# Mutations in a nanobody directed at a Daphnia SAM domain-containing protein

The target, a SAM domain-containing protein from Daphnia or possibly one domain of it, had the sequence: MPSITKEMNTSGDNLNPAKPKPKATRPKPVYLWTTYDVQKWFRRHCSDFYTVYSDKMIQNGICGRALLRMNDISLERLGIQNAEHREEIWRQITKLRLKADILEMKDMEIRCKLNQEYKA

The starting binder was the nanobody: EVQLQASGGGLVQPGGSLRLSCAASGITVSSYIMSWYRQAPGKQREVVATIKSSGSAGYQDSVEGRFTISRDMAKNTVYLQMNSLKPEDTAVYFCNADDGSIDGDEYWGQGTQVTVSS

Residues are numbered sequentially along each chain, without an antibody scheme. All structures and outcomes were computed, and none rests on a binding measurement.

The target site was largely helical, with basic K40, R43 and R44 lying near Y36, D37, W41 and the stretch from S47 to S54. Loops contributed K28 and W33.

In the starting binder's CDR3 loop, D98 formed salt bridges with target R43 and R44, E106 engaged target R43 and Y36, and the G104 backbone hydrogen-bonded to target R44. Framework Y37 hydrogen-bonded to target R43 and Y50, while framework V47 rested against target Y50 and T51. In CDR2, K52 paired with target D48, and the Y59 backbone bonded to target T51.

## D103G

With D103G, predicted binding weakened sharply, and the starting design remained the running best. Binder D103 had made no steady target contact, yet the candidate could not be placed reliably. The contacts did not explain this loss.

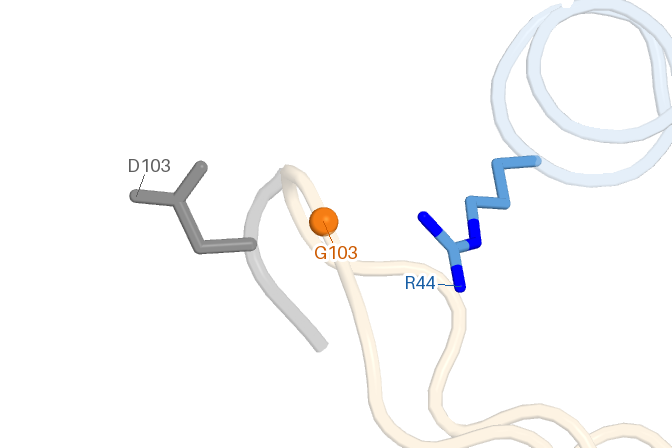
D103G overlaid on the earlier pose near target R44, with the old side chain gray, the new residue orange and the target blue. These views use one predicted model apiece and draw its polar contacts as dashes; the description keeps to bonds found in a majority of the models.

## D98Y and G104A

On this prediction, D98Y and G104A made binding much weaker, leaving no dependable pose. Tyrosine removed the charge that had paired with target R43 and R44, and alanine may have restricted a backbone bonded to R44. Either could have been responsible.

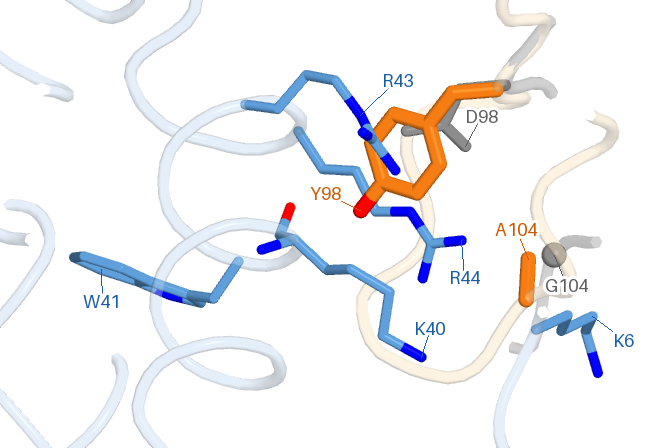
D98Y and G104A overlaid on the earlier pose near target K40, R43 and R44.

## G58A, S101D and D103G

Per the model, binding after G58A, S101D and D103G moved upward, and this candidate became the running best. Binder A58 lay against target D48, where glycine had only grazed T51. Binder D101 replaced serine's marginal contact with a salt bridge to target R44 and a backbone hydrogen bond to K40. Position 103 still lacked a steady partner.

As the pose shifted, binder I33 met target R43 and R44, and binder D61 met target V52. Binder K52 lost its salt bridge, and D98 released target R44. The new aspartate seemed to take over that arginine, although no mutation could be credited individually.

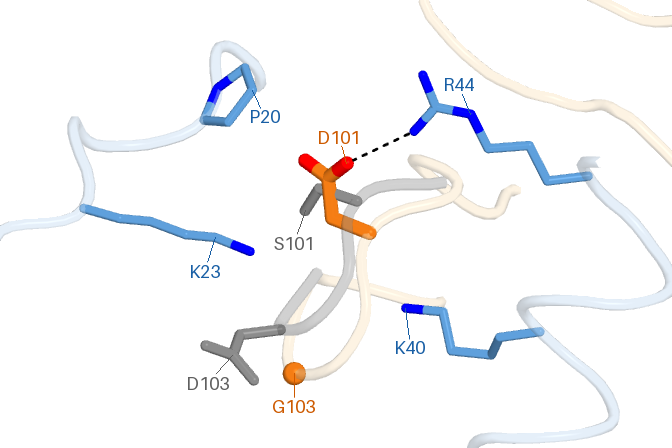
S101D and D103G near target K40 and R44, with the old binder overlaid on the new pose.

## G103F and E106D

With G103F and E106D, modelled binding fell steeply and the pose became uncertain. Binder E106 had hydrogen-bonded to target Y36 and paired with R43. The shorter aspartate may have failed to reach them, or phenylalanine may have crowded the loop.

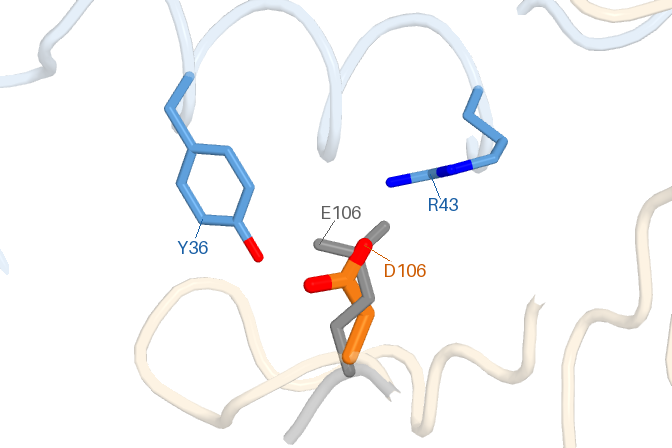
E106D overlaid on the earlier pose beside target Y36 and R43.

## I27S, A58L and G100Y

I27S, A58L and G100Y were predicted to make binding far weaker, and no reliable complex emerged. Binder I27 had lacked a steady partner, but A58 had touched target D48 and the G100 backbone had bonded to target R44. Larger residues plausibly fitted poorly at those close approaches.

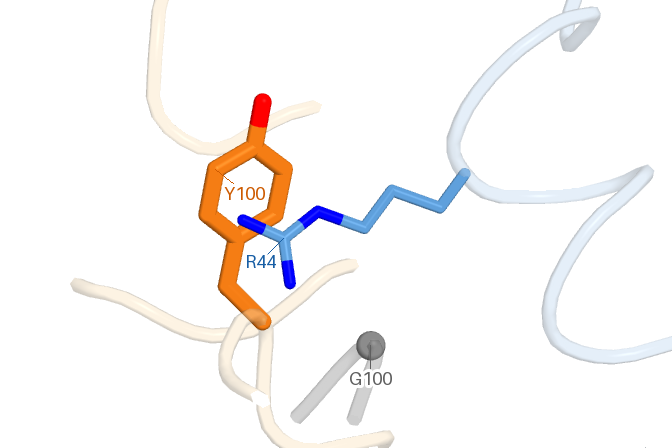
G100Y overlaid on the earlier pose beside target R44.

## Y59M, G100Y and D101G

Per the model, binding after Y59M, G100Y and D101G dropped far below the running best, without a credible pose. The original residues had made backbone hydrogen bonds to target T51, R44 and K40, respectively, and D101G also deleted a carboxylate paired with R44. G100Y was again suspect, but was not isolated.

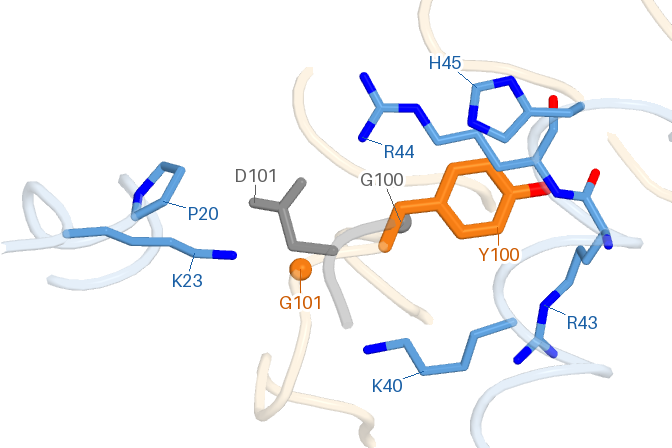
G100Y and D101G overlaid on the earlier pose near target K40, R43 and R44.

## G26F and D105P

With G26F and D105P, predicted binding improved, and both were carried forward. Binder F26 brushed target A18, where glycine had made no steady contact. Binder P105, like the aspartate before it, only grazed target K40, but the neighbouring G104 backbone gained a hydrogen bond to that lysine. Proline restricts backbone rotation and may have steadied the loop, although its effect was not separated from that of G26F.

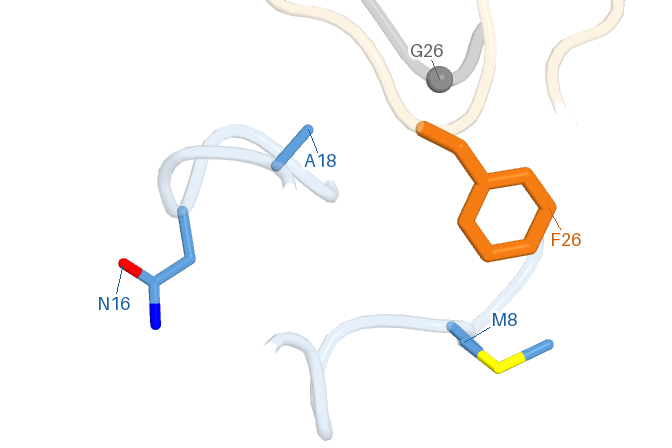
G26F near target M8, N16 and A18.

## F26K and S35D

On this prediction, F26K and S35D made binding much weaker, and the binder's placement was unresolved. The replaced residues had only skimmed target A18 and R43, respectively, so lost contacts explained little. An aspartate near arginine might seem attractive, but partly burying a charge can cost more than pairing it returns.

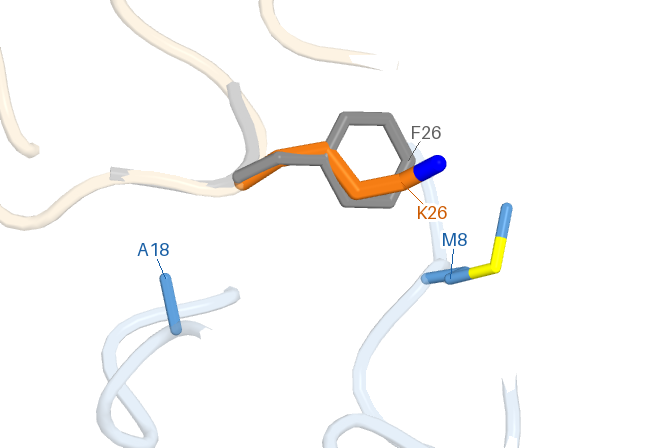
F26K overlaid on the earlier pose near target M8 and A18.

## S31I and A58V

Computed binding after S31I and A58V moved sharply downward, with no trustworthy pose. Binder S31 had made no steady contact, whereas A58 had sat against target D48. Like leucine earlier, valine may have been too bulky there, though neither was tested alone.

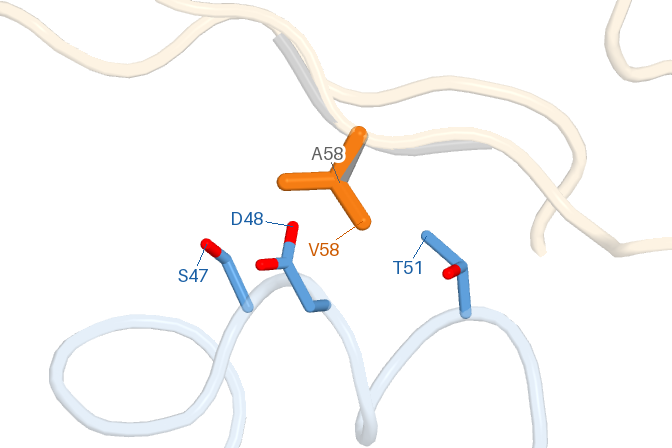
A58V overlaid on the earlier pose beside target S47, D48 and T51.

## T50E and P105L

With T50E and P105L, expected binding weakened greatly. Binder T50 had rested on target Y50; the glutamate instead formed salt bridges with target R43 and R44 in a different pose. Binder L105 grazed target K19 rather than K40. The new ion pairs apparently could not compensate for losing the earlier arrangement or the proline's rigidity.

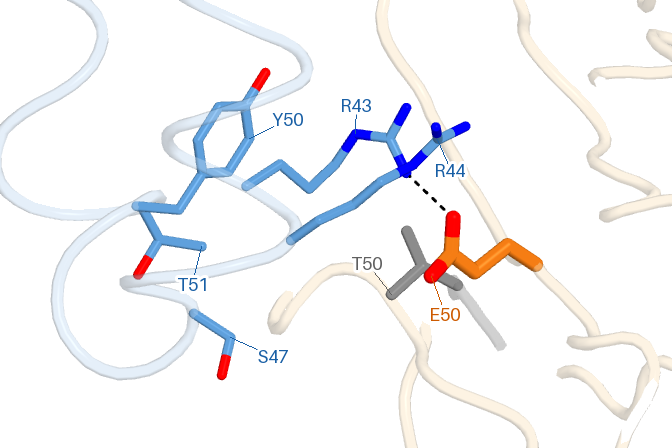
T50E among target R43, R44 and Y50.

## G104Q and Y107Q

G104Q and Y107Q were predicted to make binding far weaker. Binder Q104 kept the backbone bond to target K40, and position 107 had no steady contact before or after. In a shifted pose, binder I102 gained contact with target K40 and W41, but binder T50 left target Y50 and binder D101 lost its salt bridge to R44. Those losses may have outweighed the added packing.

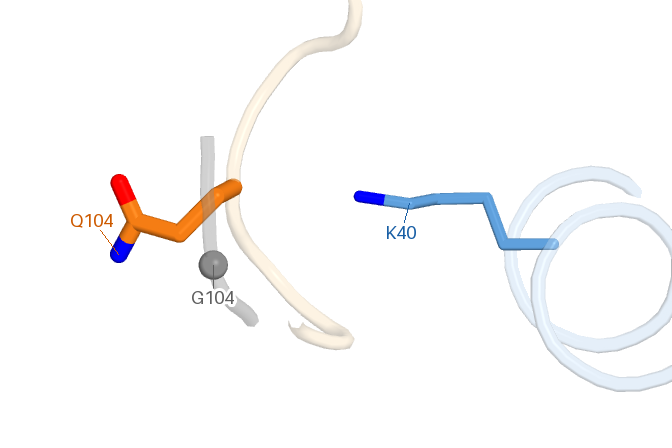
G104Q beside target K40.

## F26M and Y59I

Per the model, binding after F26M and Y59I moved downward relative to the running best. Binder M26 lost the light touch on target A18, and I59 merely brushed target T51, without the backbone hydrogen bond. The pose shifted, parting binder T50 from target Y50. Branched isoleucine may have displaced the backbone, though methionine could also have contributed.

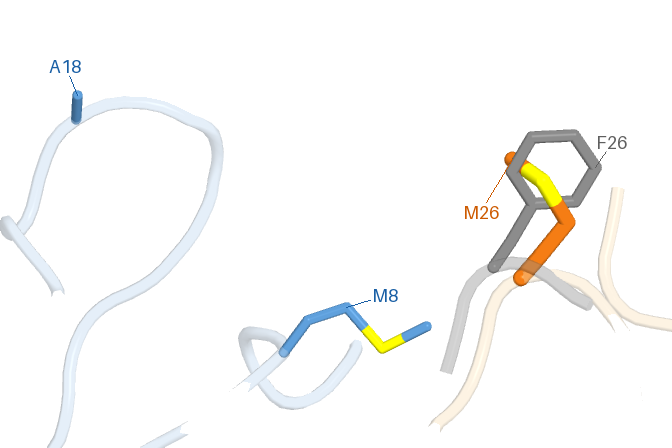
F26M near target M8 and A18.

## F26I and I102P

With F26I and I102P, modelled binding declined steeply. Binder I26 had no steady partner, and P102 retained target W33 and D37 but lost K28. The shifted binder gained hydrogen bonds from N96 to target R43 and from the G103 backbone to target D37, while its D98 met target K40. These apparently did not offset the losses, which included the contact between binder T50 and target Y50.

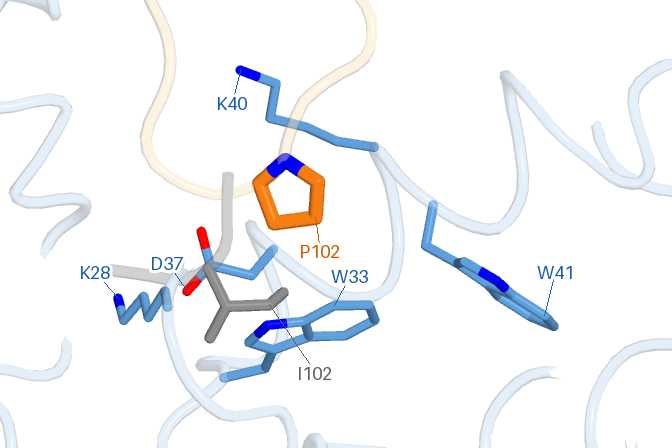
I102P among target K28, W33 and D37.

## S35Q

On this prediction, S35Q alone made binding much weaker, and no convincing pose remained. Binder S35 had only lightly touched target R43. Together with the candidate containing S35D, this suggested a confined position suited to a small side chain.

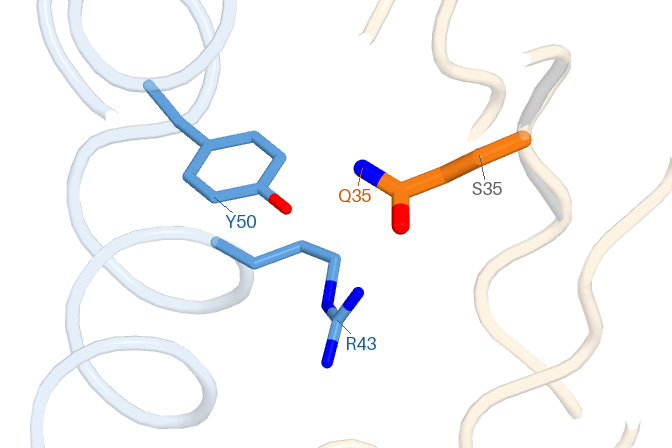
S35Q overlaid on the earlier pose near target R43 and Y50.

## I102P

Computed binding after I102P alone fell far below the running best. Contact with target K28 again disappeared, and the shifted pose separated binder T50 from target Y50 despite gains at target K40 and D37. Proline was thus sufficient for a large loss, perhaps through its shorter reach or constrained backbone.

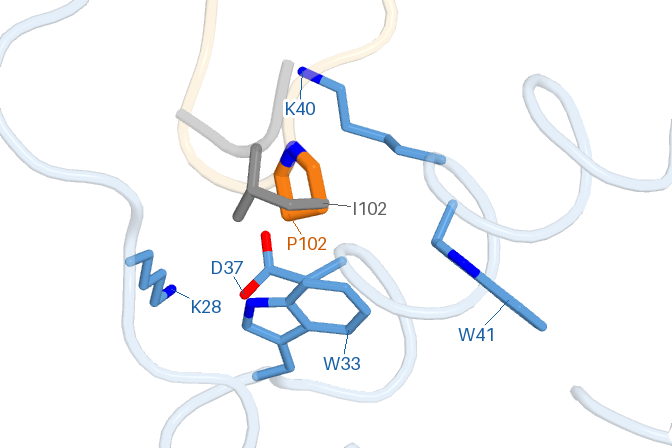
I102P beside target K28, W33 and D37.

## N96I and D99S

With N96I and D99S, predicted binding weakened severely and the candidate had no settled placement. Binder N96 had grazed target R43, and binder D99 target K21 and K40. Such light contacts hardly explained the result, though losing polarity and negative charge beside a basic surface may have mattered.

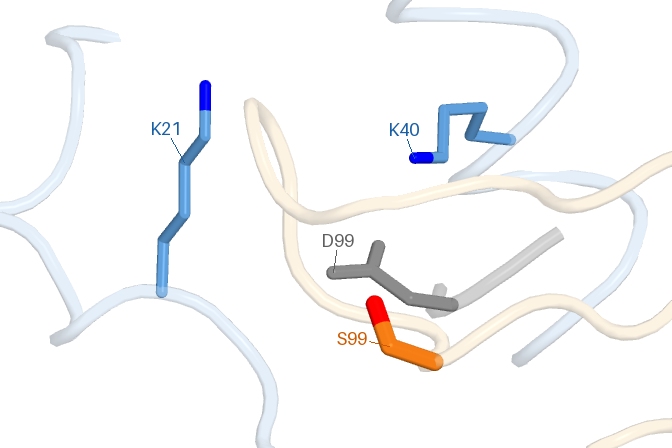
D99S near target K21 and K40.

## K52Q

On this prediction, K52Q made binding stronger, and the candidate became the running best. Binder K52 had by now simply rested against target S47. Glutamine kept that contact and added hydrogen bonds to S47 and the backbone of target R43. Its neutral amide, both donor and acceptor, probably suited this basic neighbourhood better than lysine. The pose shifted and binder T50 left target Y50 here too, so that separation alone could not explain the earlier losses.

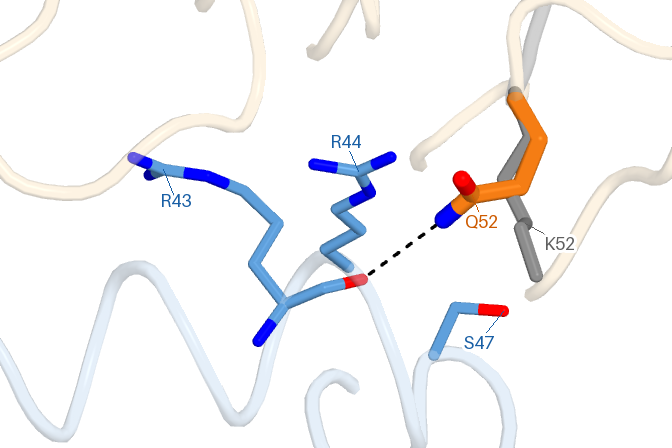
K52Q near target R43, R44 and S47, with the old binder overlaid on the new pose.

## The final design

The best design overall carried G26F, K52Q, G58A, S101D, D103G and D105P, and was predicted to bind far better than the start, with a confidently modelled interface.

Its sequence was: EVQLQASGGGLVQPGGSLRLSCAASFITVSSYIMSWYRQAPGKQREVVATIQSSGSAAYQDSVEGRFTISRDMAKNTVYLQMNSLKPEDTAVYFCNADDGDIGGPEYWGQGTQVTVSS

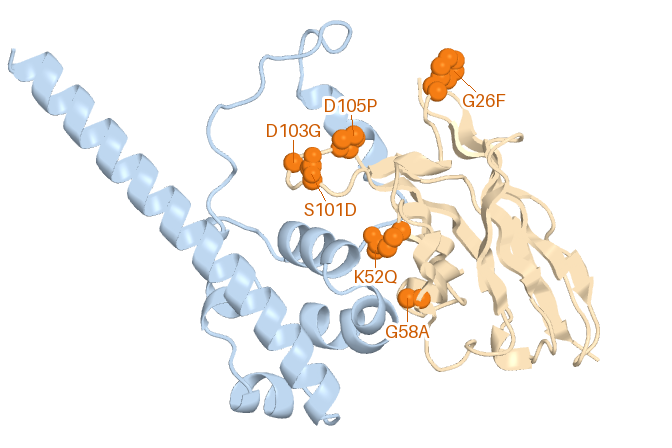
The final complex, with the target pale blue, the binder pale orange and side chains differing from the start as orange spheres.

## What this target wants from a binder

The predictions favored an acidic CDR3 facing target K40, R43 and R44. Binder D98, D99, D101 and E106 supplied salt bridges, while G100 and G104 offered backbone hydrogen bonds. Hydrophobic binder residues flanked them: I33 against the target arginines, I102 against target K28, W33 and D37, and V47 against target Y50 and T51. Hydrogen bonds from binder Y37, neutral Q52 and the Y59 backbone, together with a small alanine at 58, extended the interface.

The clearest changes to avoid were glutamine at binder position 35 and proline at 102. Combined mutations also argued, less directly, against bulk at 58, 100 and 104 and against removing or shortening the salt-bridging acids. Candidates adding acids at 35 or 50 fared poorly, suggesting that the predictions favored negative charge where CDR3 could present it without upsetting the surrounding fit.